How does a protein grip a surface where oily side chains sit right beside acidic ones? Covering the oily groups is favorable, but covering a carboxylate takes away its water and usually calls for a polar partner in return. A largely helical site on RelE, an addiction module toxin from Bacillota, posed this problem for a nanobody.

The target sequence was: MNRVDHQYFFDVDLPRIEGEFGDDMVFDEFLDCLDKAVHEIMKDPANEGASLTRPPLAPTYRKKKFHSMRRPPQGKKADMRLVYRCDIATNTLYVFGVGKRQPYKVDDIYEILNPRTPI

The starting nanobody was: QWQLVESGGGLVQAGGSLRLSCTASGFTSPPFVVGWYRQTAGNEREWVAFIIKDFFANYADSVKGRFTISRDNAKNTVYLQMNSLKPEDTAVYYCAAKGSLRGEYDHWGQGTPVTVSS

All structures and outcomes here came from computational modelling, so they are plausible predictions that no experiment has checked.

The nanobody used all three of its binding loops. CDR1 lay against the target's Phe27 and Leu31, CDR2 reached from Phe10 to the helix carrying Asp28, Asp32 and Asp35, and CDR3 covered the stretch from Leu14 to Gly19. Each variant was made from, and compared with, the parent sequence, meaning the best design up to that point.

The first variant, F56I+A57W in CDR2, left predicted binding essentially unchanged. The binder's Phe56 had rested against the target's Arg3, Leu31, Leu34 and Asp35, whereas isoleucine settled against Phe9, Phe10 and Leu14. Tryptophan at 57 only grazed the target, as alanine had. Nearby, the binder's Phe55 gained contact with the target's Leu34 and a backbone hydrogen bond to Arg3, while the binder's Asp54 came close to the like-charged Asp35 of RelE. Gains and losses may have cancelled, and the parent sequence was kept.

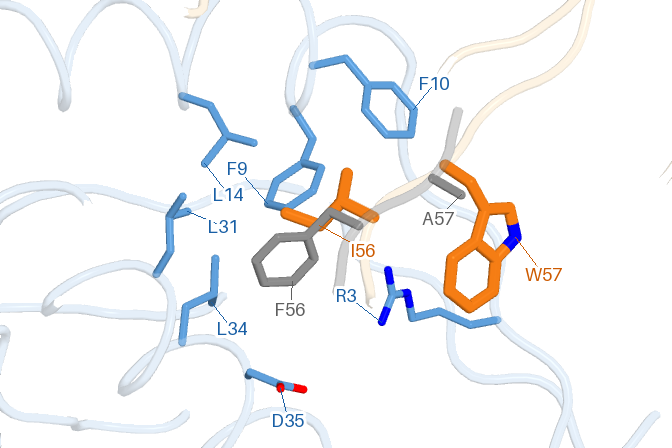
F56I+A57W near the target's Phe9, Phe10, Leu14 and Leu31, with old side chains in gray, new ones in orange and target residues in blue. Dashes in these pictures mark polar contacts in a single prediction; a bond that most other predictions lack is treated as absent in the text.

With F32Y+F56Q, predicted binding was far weaker. In the parent sequence, Phe32 of CDR1 covered the target's Phe27 and Leu31, and Phe56 of CDR2 also touched that leucine. The variant could not be placed reliably on RelE, so there were no new contacts to interpret. Both substitutions added polarity at hydrophobic contacts, a plausible cost that could not be divided between them.

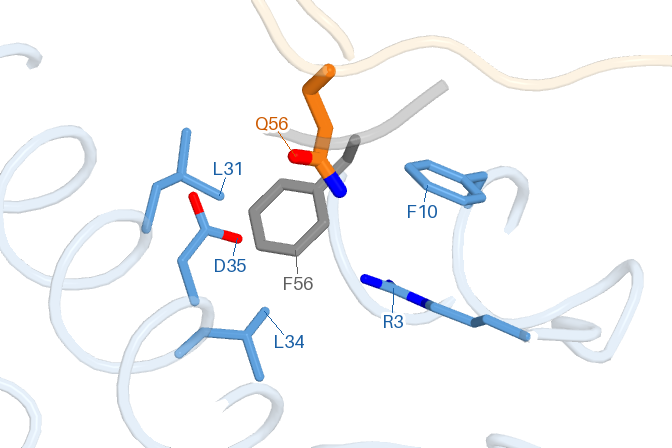
F56Q with the target's Arg3, Phe10, Leu31, Leu34 and Asp35.

F56Y alone made a poorer predicted binder. Tyrosine differs from phenylalanine only by a hydroxyl, yet the ring left the target's Arg3, Leu31, Leu34 and Asp35 and lay against Asp5 and Phe10. The original niche probably had no comfortable place for a polar tip.

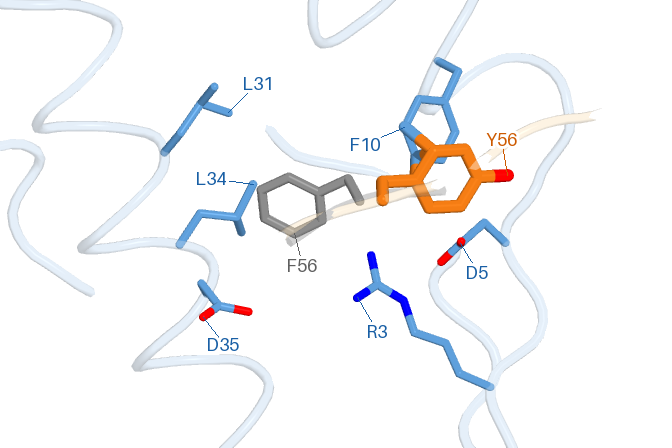
F56Y among the target's Arg3, Asp5, Phe10, Leu31 and Leu34.

In CDR3, L101Y+R102D reduced predicted binding. Tyrosine kept leucine's contacts with the target's Leu14 and Pro15 and added a hydrogen bond to the backbone of Phe10. Aspartate preserved a backbone hydrogen bond to the target's Glu18, but gave up arginine's packing on Pro15, Glu18 and Gly19 and put a negative charge beside the glutamate. Repulsion was a reasonable suspect, although the tyrosine could also have contributed.

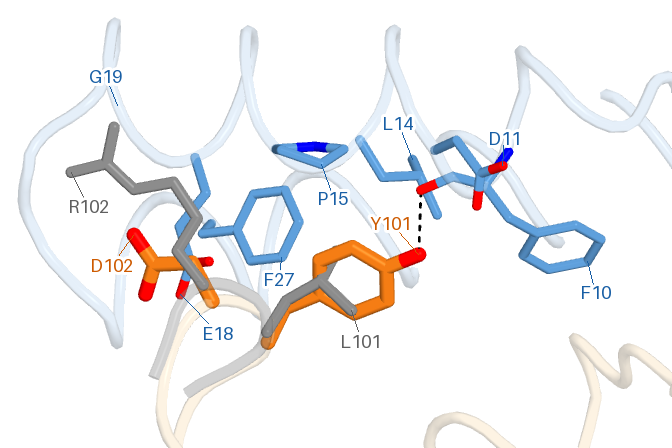
L101Y+R102D beside the target's Phe10, Leu14, Pro15, Glu18 and Gly19.

F32D+R102K produced a much poorer predicted binder. Where the binder's Phe32 had covered the target's Phe27 and Leu31, aspartate now sat near the acidic Glu18 and Asp24 of RelE. Lysine at 102 retained a positive charge but touched only the target's Pro15, without the backbone hydrogen bond to Glu18. Charge repulsion in CDR1 and a looser CDR3 may both have mattered.

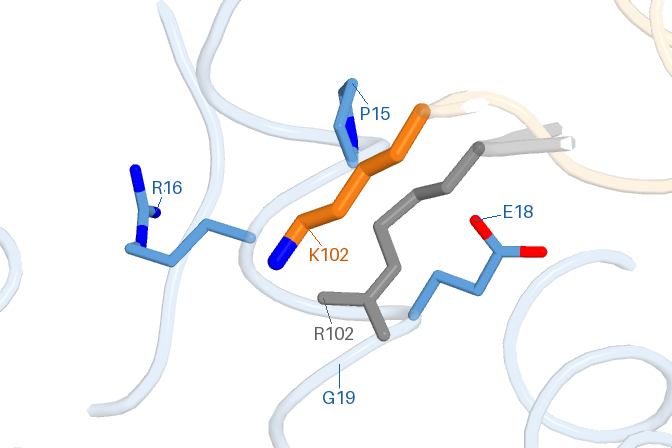
R102K with the target's Pro15, Arg16, Glu18 and Gly19.

With F55Y+L101V, predicted binding was stronger. In CDR2, tyrosine stayed on the target's Leu31 and Asp35, as phenylalanine had, and also reached Asp32 to form a hydrogen bond. In CDR3, valine preserved leucine's contacts with the target's Leu14 and Pro15 and the backbone bond to Glu18, while picking up Phe27. A hydroxyl suits an acidic edge and a compact hydrophobic group suits an oily patch, so either substitution could have helped. Both were carried forward in the new parent sequence.

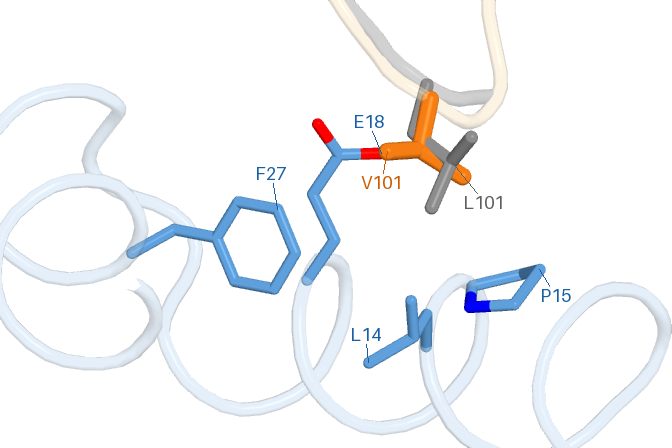
L101V near the target's Leu14, Pro15, Glu18 and Phe27.

F32Y+R102Q weakened predicted binding. At binder position 32, tyrosine formed hydrogen bonds with the target's Asp28 and the backbone of Asp24, but lost phenylalanine's contact with Leu31. Glutamine at 102 bonded to the backbone of the target's Pro15, while surrendering the salt bridge to Glu18 that arginine made in this parent sequence. New hydrogen bonds need not be a net gain, because polar groups must shed water to form them. Neither substitution could be singled out.

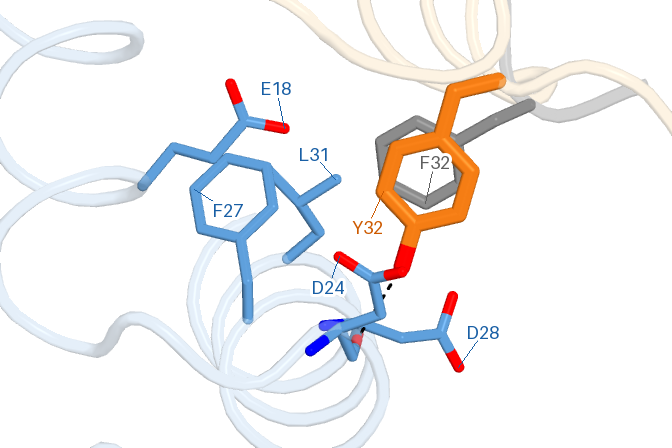
F32Y beside the target's Asp24, Phe27, Asp28 and Leu31.

The single CDR2 substitution K53N sharply reduced predicted binding. The binder's Lys53 had lain along the target's Asp28 and Leu31 and formed salt bridges with Asp28 and Asp32. Asparagine managed only a hydrogen bond to Asp28. Lysine appeared well matched to this mixed surface, with a hydrocarbon stem for the leucine and a charged tip for the aspartates, and a short neutral amide could replace neither.

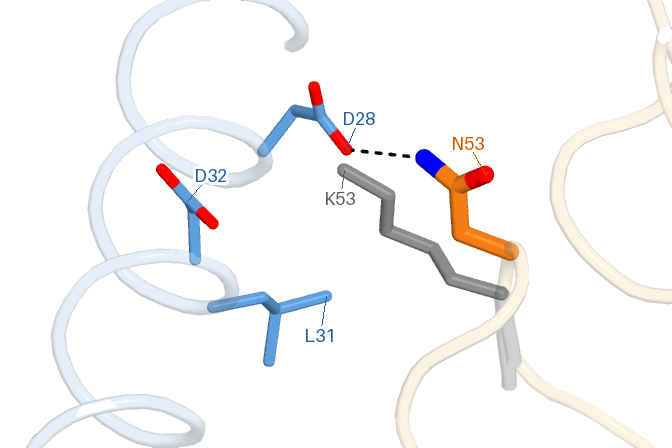
K53N facing the target's Asp28, Leu31 and Asp32.

Y55R+F56L was a poorer predicted binder than the parent sequence. Arginine at 55 formed salt bridges with the target's Asp32 and Asp35 but abandoned tyrosine's contact with Leu31. Leucine at 56 merely brushed the surface, where phenylalanine had by now been nestled among the target's Arg3, Phe9, Phe10, Leu31, Leu34 and Asp35. The added charge pairing apparently did not repay the loss of aromatic packing.

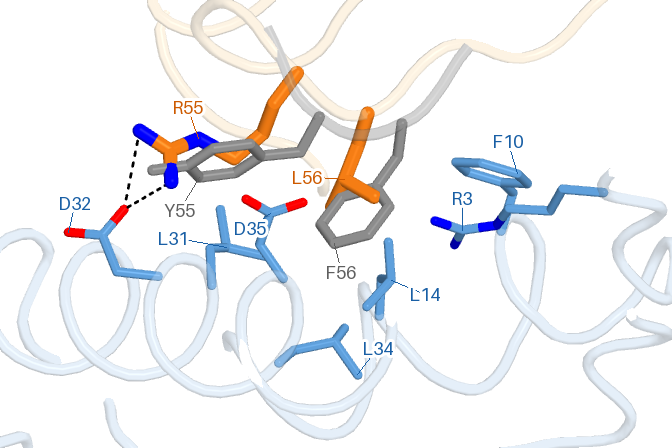
Y55R+F56L with the target's Phe10, Leu31, Asp32, Leu34 and Asp35.

Predicted binding was weaker with R102H. Histidine still touched the target's Pro15 and Glu18 and kept the backbone hydrogen bond, but it lost Gly19 and exchanged the salt bridge to Glu18 for a hydrogen bond. Its rigid ring may have fitted this part of the helix less comfortably, though the contacts alone did not establish whether shape or charge was responsible.

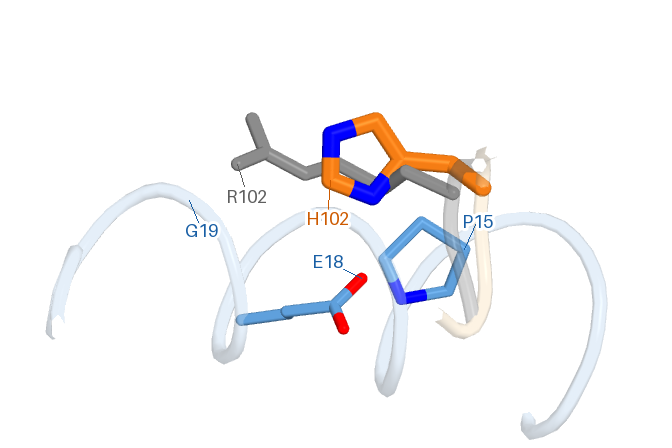
R102H next to the target's Pro15, Glu18 and Gly19.

F56I, this time on its own, reduced predicted binding. Isoleucine reached only the target's Phe10 and Leu14, leaving behind the ring's contacts with Arg3, Phe9, Leu31, Leu34 and Asp35. The binder's Ile52 also lost touch with the target's Phe10. Hydrophobicity alone seemed insufficient at 56, and the neutral result of F56I+A57W may have depended on its different sequence background.

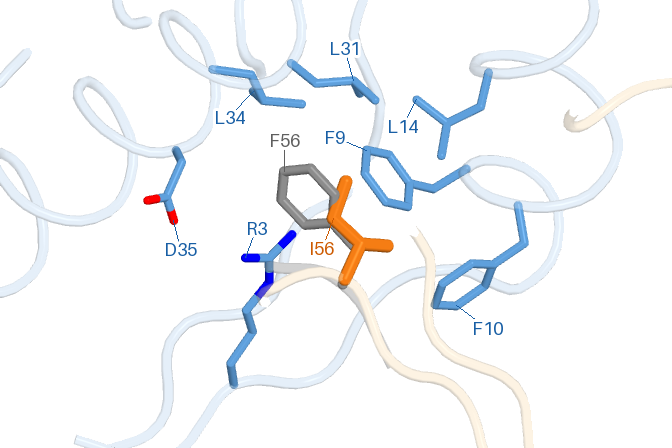
F56I among the target's Phe9, Phe10, Leu14, Leu31 and Leu34.

The CDR2 pair F50Y+A57W gave a poorer predicted binder. Little changed at the substituted positions: tyrosine lay on the target's Phe10 as phenylalanine had, and tryptophan made only glancing contact. Elsewhere, however, the binder's Ile52, Lys53 and Phe56 lost their contacts with the target's Phe10, Leu31 and Asp35, respectively. Extra bulk at one or both positions may have disturbed how the loop sat.

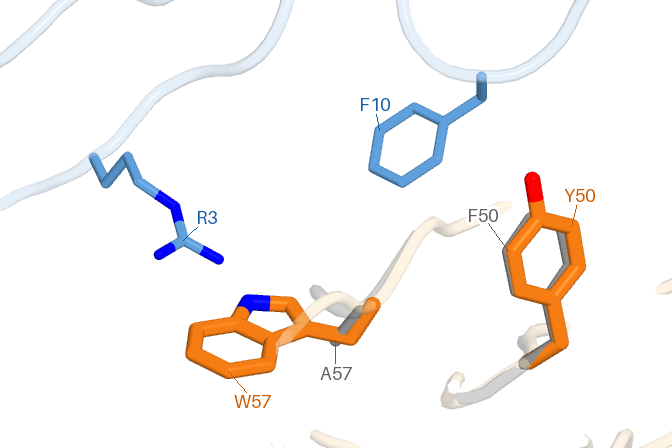
F50Y+A57W near the target's Arg3 and Phe10.

For K53W+A57I, predicted binding was greatly reduced, and no dependable arrangement of the complex emerged. Tryptophan could not supply lysine's salt bridges to the target's Asp28 and Asp32, and it brought a large ring to that acidic spot. The binder's Ala57 had hardly touched RelE. The result agreed with K53N, although a cost from the isoleucine could not be excluded.

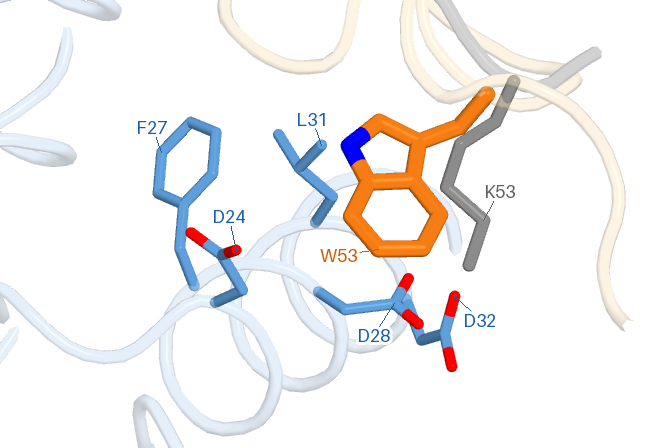
K53W, laid onto the earlier design's pose, with the target's Phe27, Asp28, Leu31 and Asp32.

In CDR3, R102N+Y105F improved predicted binding. Asparagine gave up arginine's salt bridge to the target's Glu18 and its contact with Gly19. It kept the packing on Pro15 and the backbone bond to Glu18, and added hydrogen bonds to that glutamate and to the Pro15 backbone. A short amide may have fitted neatly here, and a positive charge was evidently not essential. Binder position 105 made no lasting target contact with either ring, but an indirect effect on the loop remained possible. Both substitutions entered the parent sequence.

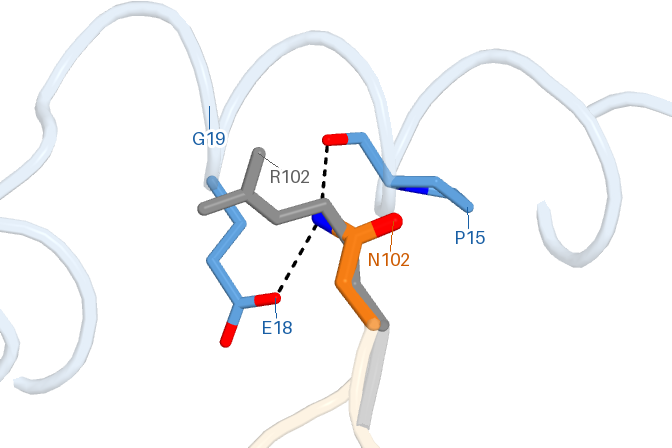
R102N beside the target's Pro15, Glu18 and Gly19.

F32L in CDR1 made a better predicted binder. Phenylalanine had touched the target's Phe27, Asp28 and Leu31, whereas leucine rested only on Phe27, so the contacts did not explain the gain. One possibility was that a smaller nonpolar side chain covered the target's ring with less crowding near Asp28. This variant became the parent sequence.

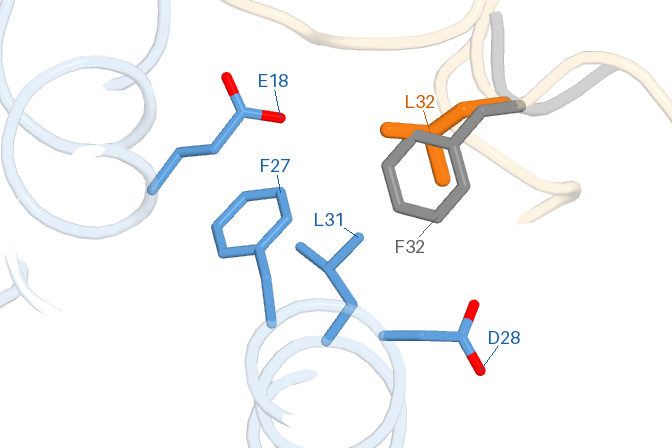
F32L with the target's Glu18, Phe27, Asp28 and Leu31.

Predicted binding stayed about the same with N58R+S100R. In CDR2, Arg58 retained asparagine's contact with the target's Phe10 and added a salt bridge to Asp11. In CDR3, Arg100 lay against the target's Glu18, which serine had only skimmed, and paired with Asp24. The binder's Leu32 gained contact with the target's Leu31, while the binder's Asn102 lost a hydrogen bond to Glu18. Salt bridges can return little once lost water and flexibility are paid for, which may have happened here. Neither substitution was retained.

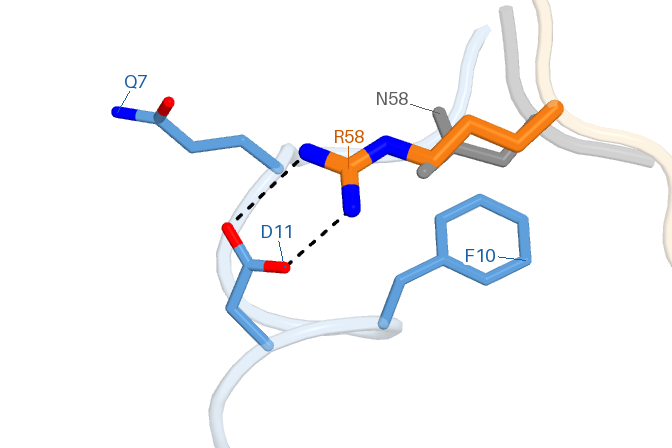
N58R near the target's Gln7, Phe10 and Asp11.

F50L+K53N led to weaker predicted binding. Neither new CDR2 side chain held a steady contact with RelE, so the variant lacked both the ring that had covered the target's Phe10 and the salt bridges to Asp28 and Asp32. K53N had already been costly alone in an earlier parent sequence, leaving the share due to F50L uncertain.

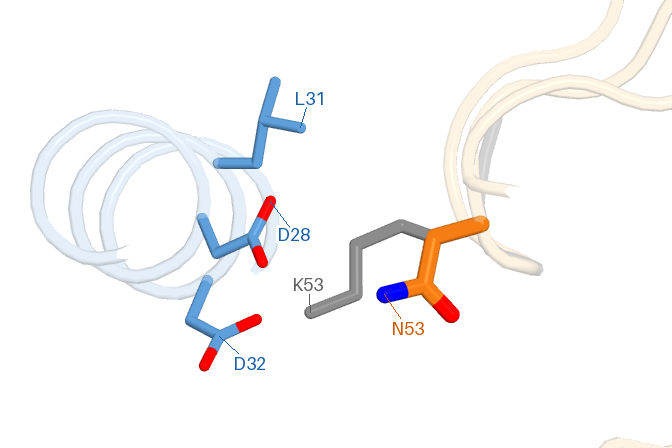
K53N alongside the target's Asp28, Leu31 and Asp32.

The best design overall carried F32L+F55Y+L101V+R102N+Y105F. It was a far better predicted binder than the starting nanobody, and its interface was modelled with confidence.

Its sequence was: QWQLVESGGGLVQAGGSLRLSCTASGFTSPPLVVGWYRQTAGNEREWVAFIIKDYFANYADSVKGRFTISRDNAKNTVYLQMNSLKPEDTAVYYCAAKGSVNGEFDHWGQGTPVTVSS

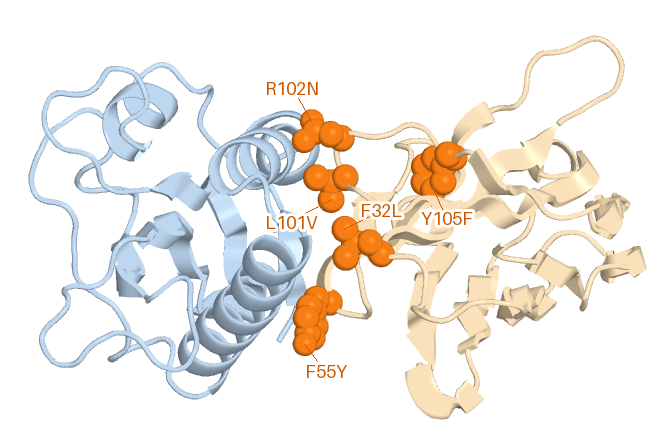
The whole final complex, with RelE in pale blue, the nanobody in pale orange and side chains that differ from the start as orange spheres.

Taken together, the predictions favored a binder anchored through CDR2. The clearest preferences were lysine at 53, pairing with the target's Asp28 and Asp32, and phenylalanine at 56, spanning the target's Phe9, Phe10, Leu31 and Leu34. Around them, the binder's Phe50, Ile52 and Asn58 covered the target's Phe10, and tyrosine at 55 offered both a ring for Leu31 and a hydroxyl for Asp32. In CDR1, the predictions preferred a modest nonpolar side chain at 32, with leucine against the target's Phe27. In CDR3, they favored a compact hydrophobic residue at 101 and asparagine at 102, with backbone hydrogen bonds to the target's Glu18. The choices at 55, 101, 102 and 105 were supported only in pairs.

The predictions argued against removing the lysine at 53, making position 56 smaller or more polar, and placing histidine at 102. Paired variants also cautioned against polar residues at 32, acids facing the target's acids, and extra bulk at 50 and 57 together. Added arginines brought no predicted gain, even when they formed salt bridges. The favored designs kept RelE's oily patches covered and placed polar groups where they could meet its carboxylates without disturbing that packing.